The PDZ domain of human Partitioning defective 3 homolog B poses a mixed chemical problem. A binder has to cover hydrophobic side chains between a strand and a helix while also accommodating exposed backbone groups, charged residues and a serine-rich loop. Here, variants of an 88-residue helical minibinder were each compared with the best design so far, called the parent sequence. All structures and changes in binding were computed, and none was checked by experiment.

Target sequence: TRTVEISGEGGPLGIHVVPFFSSLSGRILGLFIRGIEDNSRSKREGLFHENECIVKINNVDLVDKTFAQAQDVFRQAMKSPSVLLHVLP

Starting binder sequence: HLTQRQKDVKRLKRLAKEYKRAIENFLKNASEEEVLEQAKLFFEIFGPEGLSDEEQREYYRERLRDALEYYDEVLEEADKEEAELAAQ

Backbone model:
Amino acid sequence: TRTVEISGEGGPLGIHVVPFFSSLSGRILGLFIRGIEDNSRSKREGLFHENECIVKINNVDLVDKTFAQAQDVFRQAMKSPSVLLHVLP
Amino acid sequence: HLTQRQKDVKRLKRLAKEYKRAIENFLKNASEEEVLEQAKLFFEIFGPEGLSDEEQREYYRERLRDALEYYDEVLEEADKEEAELAAQ
Repeated sequence: TRTVEISGEGGPLGIHVVPFFSSLSGRILGLFIRGIEDNSRSKREGLFHENECIVKINNVDLVDKTFAQAQDVFRQAMKSPSVLLHVLP
Repeated sequence: HLTQRQKDVKRLKRLAKEYKRAIENFLKNASEEEVLEQAKLFFEIFGPEGLSDEEQREYYRERLRDALEYYDEVLEEADKEEAELAAQ
């Protein structure tokens, strides 16, 4: 995995995400990035690449979380000026 | 008697079908206000900047339709794996 540090105060990320379903484990692993908006924070800062999966936010693993739960974890984390994301390529 | 791999595939299919059905029901039944409420929650983290309320509703609907396409892909792959496992 790689880590991505972002500020929660920089605004929305501009990414297209869906829950990632692993056929190997039968589990939800996190948020799969299907796309990145061209005129977005993510593109300007070079945060993500398409087909990466966000699997951990700060100290919270996203495995087995519903999309709504993962969104809430993300939302709470983004209230801070420093957010650490763990991303699978 | 099912193997662990067969159990995992069945669990994945059940989850994907539940998510797909929930999205389909939302797209069919949600009011304009309900769509906007969910769109704003989504855009707080993930959406592009600078969209009007109507643009946010349509963008969010497009993201949901894309998610349905993704779930169809997940289910197609799971069906193939399930059939292969059953043949052994």

## Round 1: Leu12 to Ile

Mutating Leu12 to Ile, in the binder's first helix, appeared to improve predicted binding. Leucine had rested against target Phe21 and Gly26. Isoleucine kept both contacts and added Ser22 and Arg27, suggesting that branching nearer the backbone suited this target loop. Elsewhere, binder Glu81 gained a hydrogen bond to target Ser23, while binder Tyr19 lost one to target Phe67. Ile12 was carried forward.

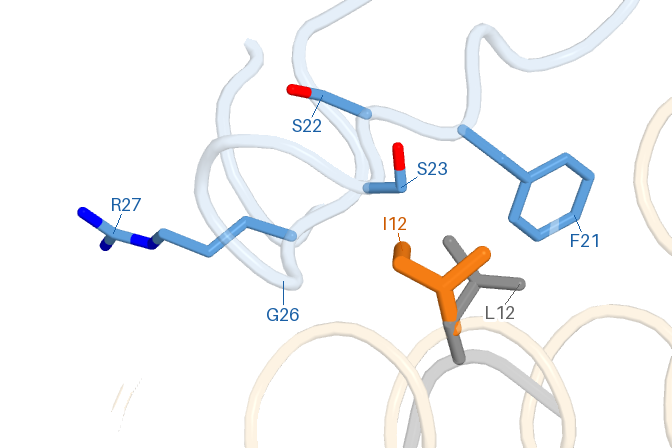
Leu12 to Ile, with the old side chain in gray, the new one in orange, and target Phe21, Ser22, Ser23, Gly26 and Arg27 in blue. Dashes in these pictures mark polar contacts in a single prediction; only those that persist from model to model count as bonds in the text.

## Round 2: Leu41 to Val

When Leu41 to Val was introduced into the binder's second helix, predicted binding weakened. The backbone of Leu41 had hydrogen-bonded to target Gln71, whereas valine only grazed Gln71 and Arg75. Binder Phe46 also lost contact with Gln71. Valine favors helices less than leucine does and may have shifted this segment. Leu41 stayed.

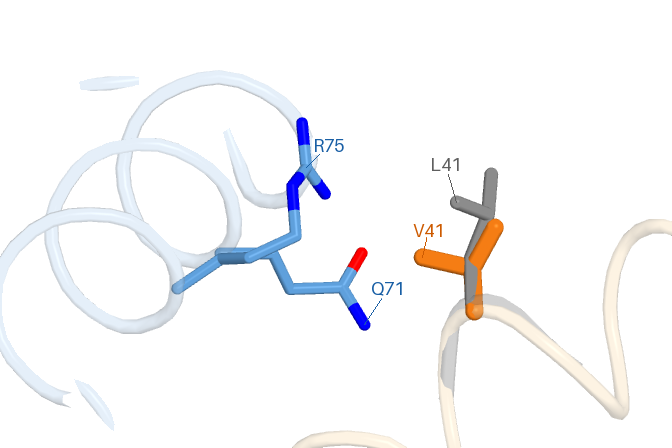
Leu41 to Val beside target Gln71 and Arg75.

## Round 3: Tyr70 to Glu

The binder's third helix received Tyr70 to Glu, and the computed outcome was a decline in binding. Tyrosine had lain against target Val18, Phe21, Phe32 and Arg34 and hydrogen-bonded to the backbone of Pro19 and Phe21. Glutamate retained only the Val18 contact, so a smaller, charged group apparently could not replace the ring and its hydroxyl. The mutation was dropped.

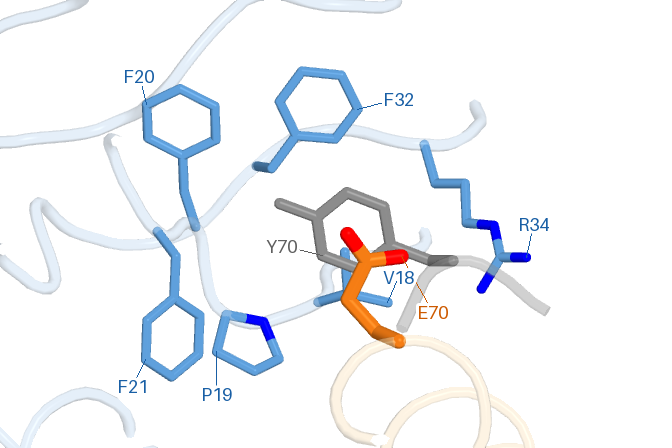
Tyr70 to Glu among target Val18, Pro19, Phe21, Phe32 and Arg34.

## Round 4: Arg63 to Thr, Asp66 to Asn, Val74 to Thr

With Arg63 to Thr, Asp66 to Asn and Val74 to Thr in the third helix, the binder's predicted affinity fell sharply. In the parent sequence, these residues had respectively touched target His16, formed a salt bridge with target Arg34 and leaned on target Phe21. The variant could not be placed reliably on the target, so its contacts offered no explanation, and no single mutation could be blamed. None was kept.

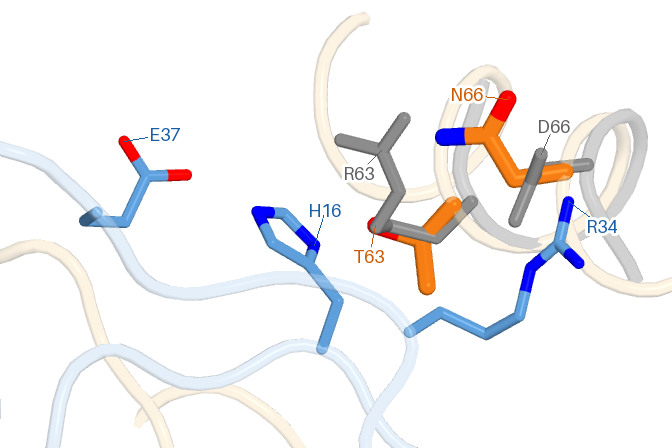
Asp66 to Asn and Arg63 to Thr near target His16, Arg34 and Glu37.

## Round 5: Arg11 to His

The Arg11 to His variant seemed to have lower modelled affinity than the parent sequence. Arginine had reached from the first helix to hydrogen-bond with the backbone of target Gly26, which histidine merely touched. Binder Ile12 also lost target Phe21 and Ser22, so the cost may have come from a generally looser fit along the loop. Arg11 remained.

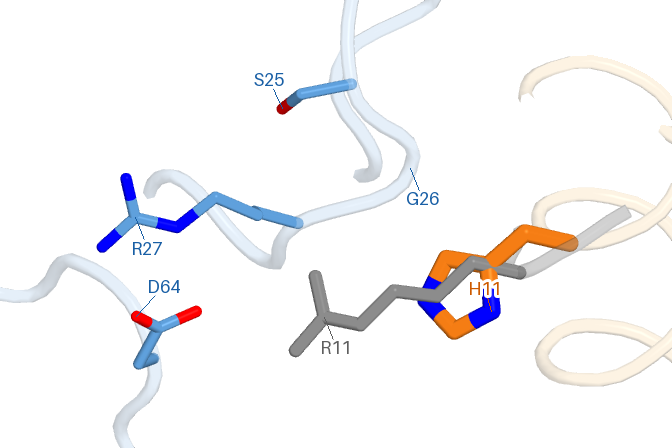
Arg11 to His with target Ser25, Gly26, Arg27 and Asp64.

## Round 6: Ile12 to Tyr

Changing binder Ile12 to Tyr appeared to impair computed binding. The ring contacted target Phe21, Ser22 and Ser23 but gave up Gly26 and Arg27, and binder Arg11 lost its hydrogen bond to Gly26. Of the residues tried here, compact isoleucine seemed to match the loop's shape best, and it was retained.

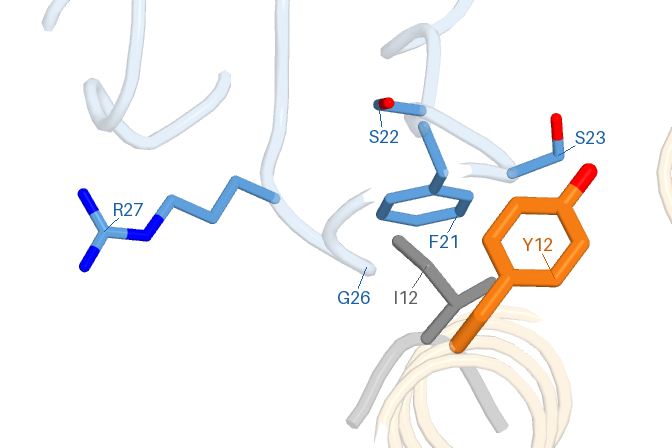
Ile12 to Tyr beside target Phe21, Ser22, Ser23, Gly26 and Arg27.

## Round 7: Asp8 to Asn, Phe42 to Tyr, Phe43 to Ile

When Asp8 to Asn, Phe42 to Tyr and Phe43 to Ile entered the binder together, predicted binding improved greatly. In the first helix, Asn8 kept aspartate's contacts with target Ser25 and Gly26 and added packing and a hydrogen bond at Leu24. Its amide can donate a hydrogen bond to the target backbone, which a carboxylate cannot.

In the second helix, Phe42 had scarcely reached the target, but Tyr42 settled against target Val17 and Phe67 and hydrogen-bonded to the Val17 backbone. Binder residue 43 only brushed target Pro12 in either form. The new contacts plausibly helped, although the credit could not be divided. All three mutations joined the parent sequence.

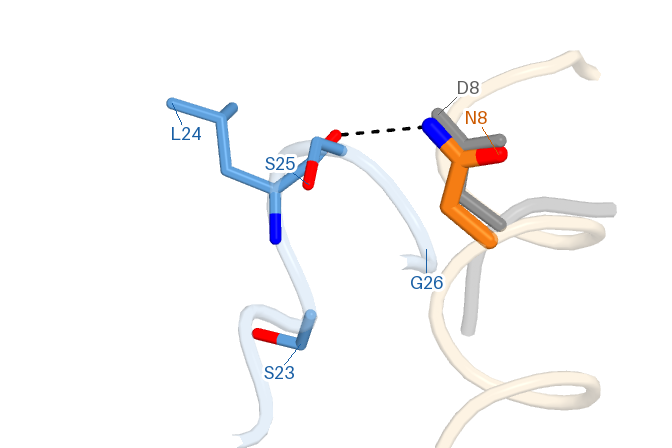
Asp8 to Asn beside target Ser23, Leu24, Ser25 and Gly26.

## Round 8: Asn8 to Glu

Binder Asn8 was changed to Glu, and the result was a large predicted decline. Glutamate touched only target Ser25, losing the hydrogen bond to Leu24, while binder Ile12 came away from target Phe21, Ser22 and Arg27. A longer, charged side chain probably fitted the loop less well than a short amide. Asn8 stayed.

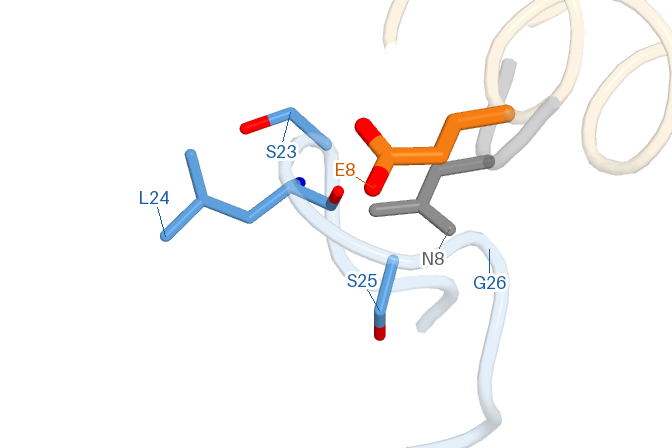
Asn8 to Glu with target Ser23, Leu24, Ser25 and Gly26.

## Round 9: Leu15 to Ala

With Leu15 to Ala in the first helix, the binder's computed affinity stayed about where it was. Alanine still touched target Phe21 but no longer reached Ile28, and binder Arg11 lost its hydrogen bond to target Gly26. Those contacts were perhaps dispensable, or offset by a new one between binder Tyr19 and target Phe67. The parent sequence kept leucine.

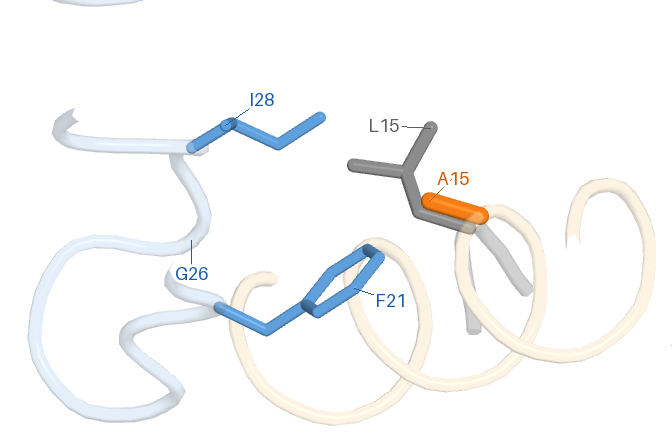
Leu15 to Ala near target Phe21, Gly26 and Ile28.

## Round 10: Glu49 to Tyr

The Glu49 to Tyr variant seemingly matched the parent sequence in predicted affinity. From a binder loop, glutamate had rested on target Pro12, which tyrosine only skimmed. The ring found no new partner, and the original contact probably contributed little. Glu49 remained.

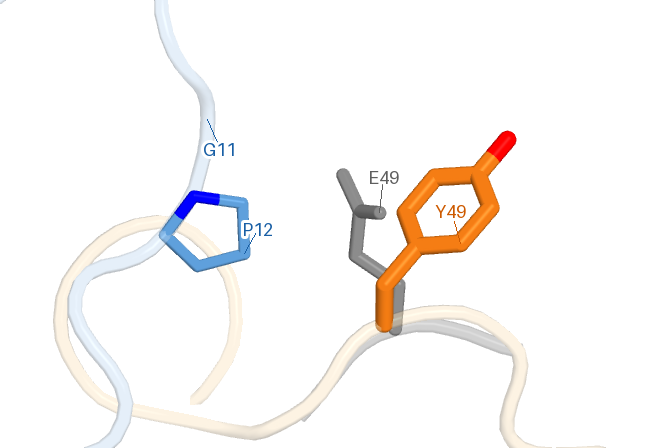
Glu49 to Tyr beside target Gly11 and Pro12.

## Round 11: Glu73 to Asp

Glu73 to Asp, in the binder's third helix, appeared to have no effect on modelled binding. Glutamate had formed a salt bridge with target Arg34, while the shorter aspartate made no lasting contact. Binder Asp66 also paired with that arginine, which may have made the bridge expendable. The mutation was not adopted.

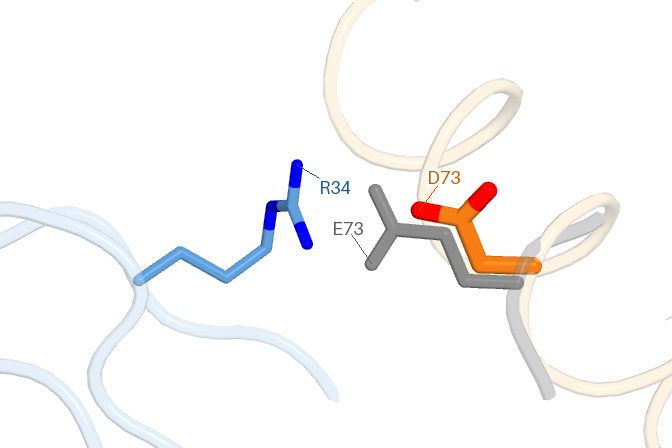
Glu73 to Asp with target Arg34.

## Round 12: Glu44 to Leu

When Glu44 to Leu was introduced into the binder's second helix, predicted binding stayed about the same. Both side chains lay against target Arg75, suggesting that a hydrocarbon surface served as well as a negative charge here. The parent sequence was unchanged.

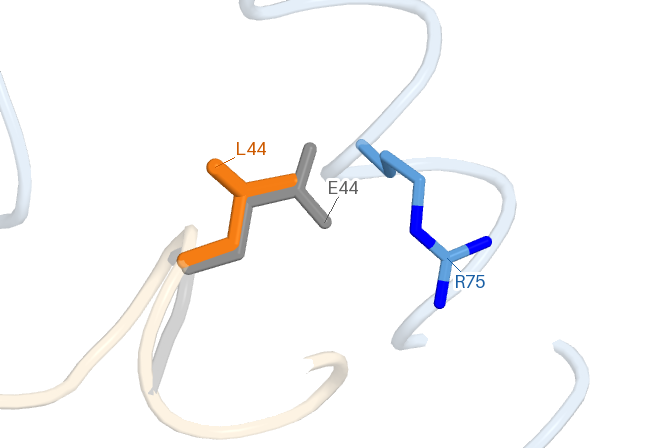
Glu44 to Leu beside target Arg75.

## Round 13: Leu15 to Phe, Leu41 to Ser, Ile45 to Gln

The binder received Leu15 to Phe, Leu41 to Ser and Ile45 to Gln, and computed binding declined. Phe15 preserved the contacts with target Phe21 and Ile28. Ser41 hydrogen-bonded to target Arg75 in place of the earlier backbone bond to Gln71. In the second helix, Gln45 kept the backbone pairing with target Leu13 and the contact with Arg75, but lost Gln71 and Phe74. Poorer hydrophobic cover of the target helix was a plausible cause, though no mutation was tested alone. All were discarded.

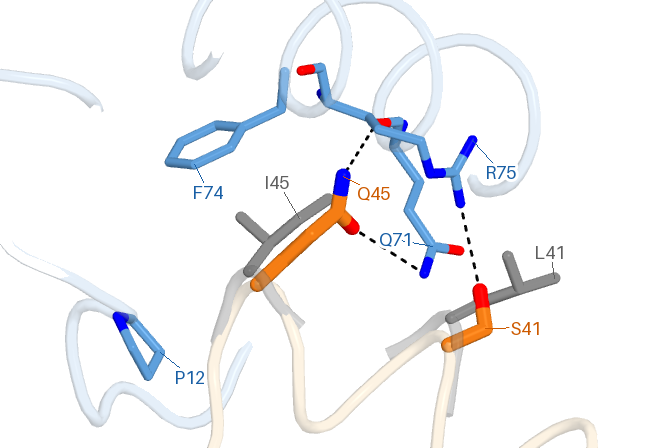
Ile45 to Gln and Leu41 to Ser with target Pro12, Gln71, Phe74 and Arg75.

## Round 14: Tyr71 to Val

With Tyr71 to Val in the third helix, the binder's predicted affinity rose. Tyrosine had pressed against target Pro19 and Phe21, whereas valine hardly reached Phe21. Binder Ala16 gained contact with Phe21, and binder Tyr19 lost target Ile28. These contacts did not clearly explain the gain, although the smaller residue may have let the helices settle around Phe21. Val71 was carried forward.

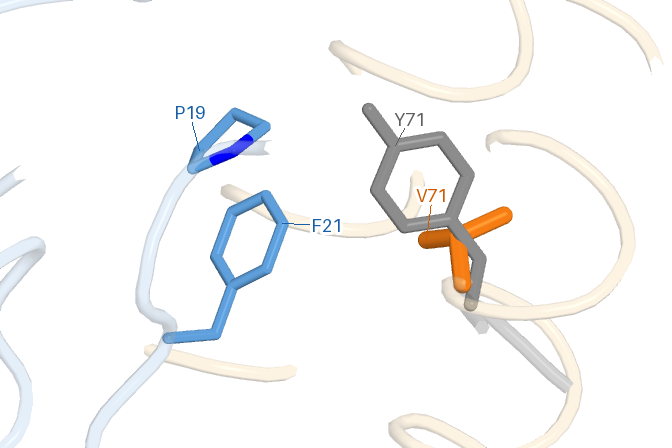
Tyr71 to Val beside target Pro19 and Phe21.

## Round 15: Asp66 to Ser

The Asp66 to Ser variant seemed about equal to the parent sequence in computed affinity. Serine gave up the salt bridge and most of the contact with target Arg34, and binder Tyr42 lost its hydrogen bond to target Val17. Neither interaction appeared essential in this setting, and binder Glu73 may have sufficed as a partner for the arginine. Asp66 stayed.

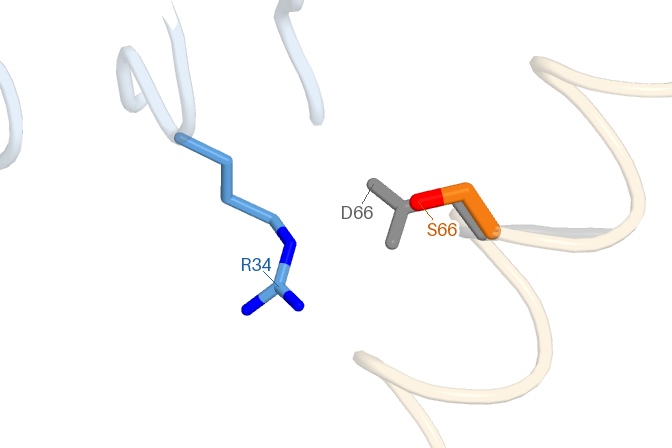
Asp66 to Ser with target Arg34.

## Round 16: Val74 to Tyr

Changing binder Val74 to Tyr appeared to leave predicted binding unchanged. Tyrosine kept the contact with target Phe21 and added hydrogen bonds to Ser23, but binder Leu15 lost its own contact with Phe21. That loss, or the cost of stripping water from polar groups, may have cancelled any benefit. Valine was retained.

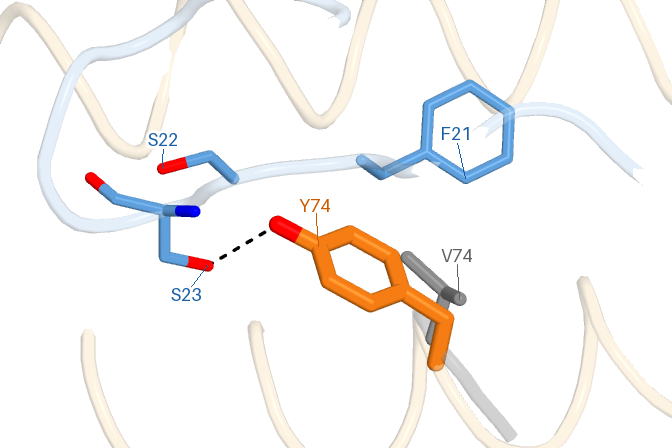
Val74 to Tyr near target Phe21, Ser22 and Ser23.

## The resulting design and the target's preferences

The best design came from round 14 and was predicted to bind far better than the start. It carried Asp8 to Asn, Leu12 to Ile, Phe42 to Tyr, Phe43 to Ile and Tyr71 to Val.

Final binder sequence: HLTQRQKNVKRIKRLAKEYKRAIENFLKNASEEEVLEQAKLYIEIFGPEGLSDEEQREYYRERLRDALEYVDEVLEEADKEEAELAAQ

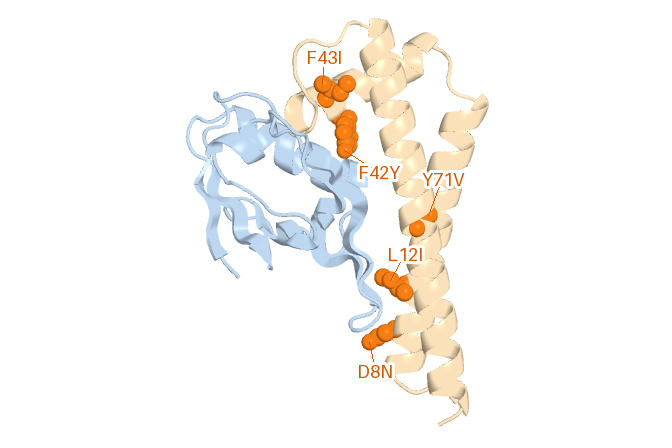
The final complex, with the target in pale blue, the binder in pale orange and the side chains that differ from the start as orange spheres.

Along the target segment from Phe21 to Arg27, the predictions favored a short neutral amide at binder position 8, arginine at 11 and compact, branched isoleucine at 12. In the third helix, they favored tyrosine at 70, which combined broad packing with a hydrogen bond to the target backbone, and the smaller valine at 71.

In the second helix, the favored design had Leu41 beside the target helix and Tyr42 against target Val17, although the tyrosine was only introduced in combination. Hydrophobic binder residues Ile45 and Phe46 covered target Phe74 while their backbones paired with target Leu13, Gly14 and Ile15. The case for Phe46 rested on contacts alone, since it was never mutated.

The predictions argued against glutamate at binder positions 8 or 70, histidine at 11, tyrosine at 12 and valine at 41. They also disfavored the combined mutations at 63, 66 and 74 and at 15, 41 and 45. The single mutations tried at 15, 44, 49, 66, 73 and 74 made little difference, suggesting that a close fit to the target's loop and strand mattered more than either salt bridge to its Arg34 alone.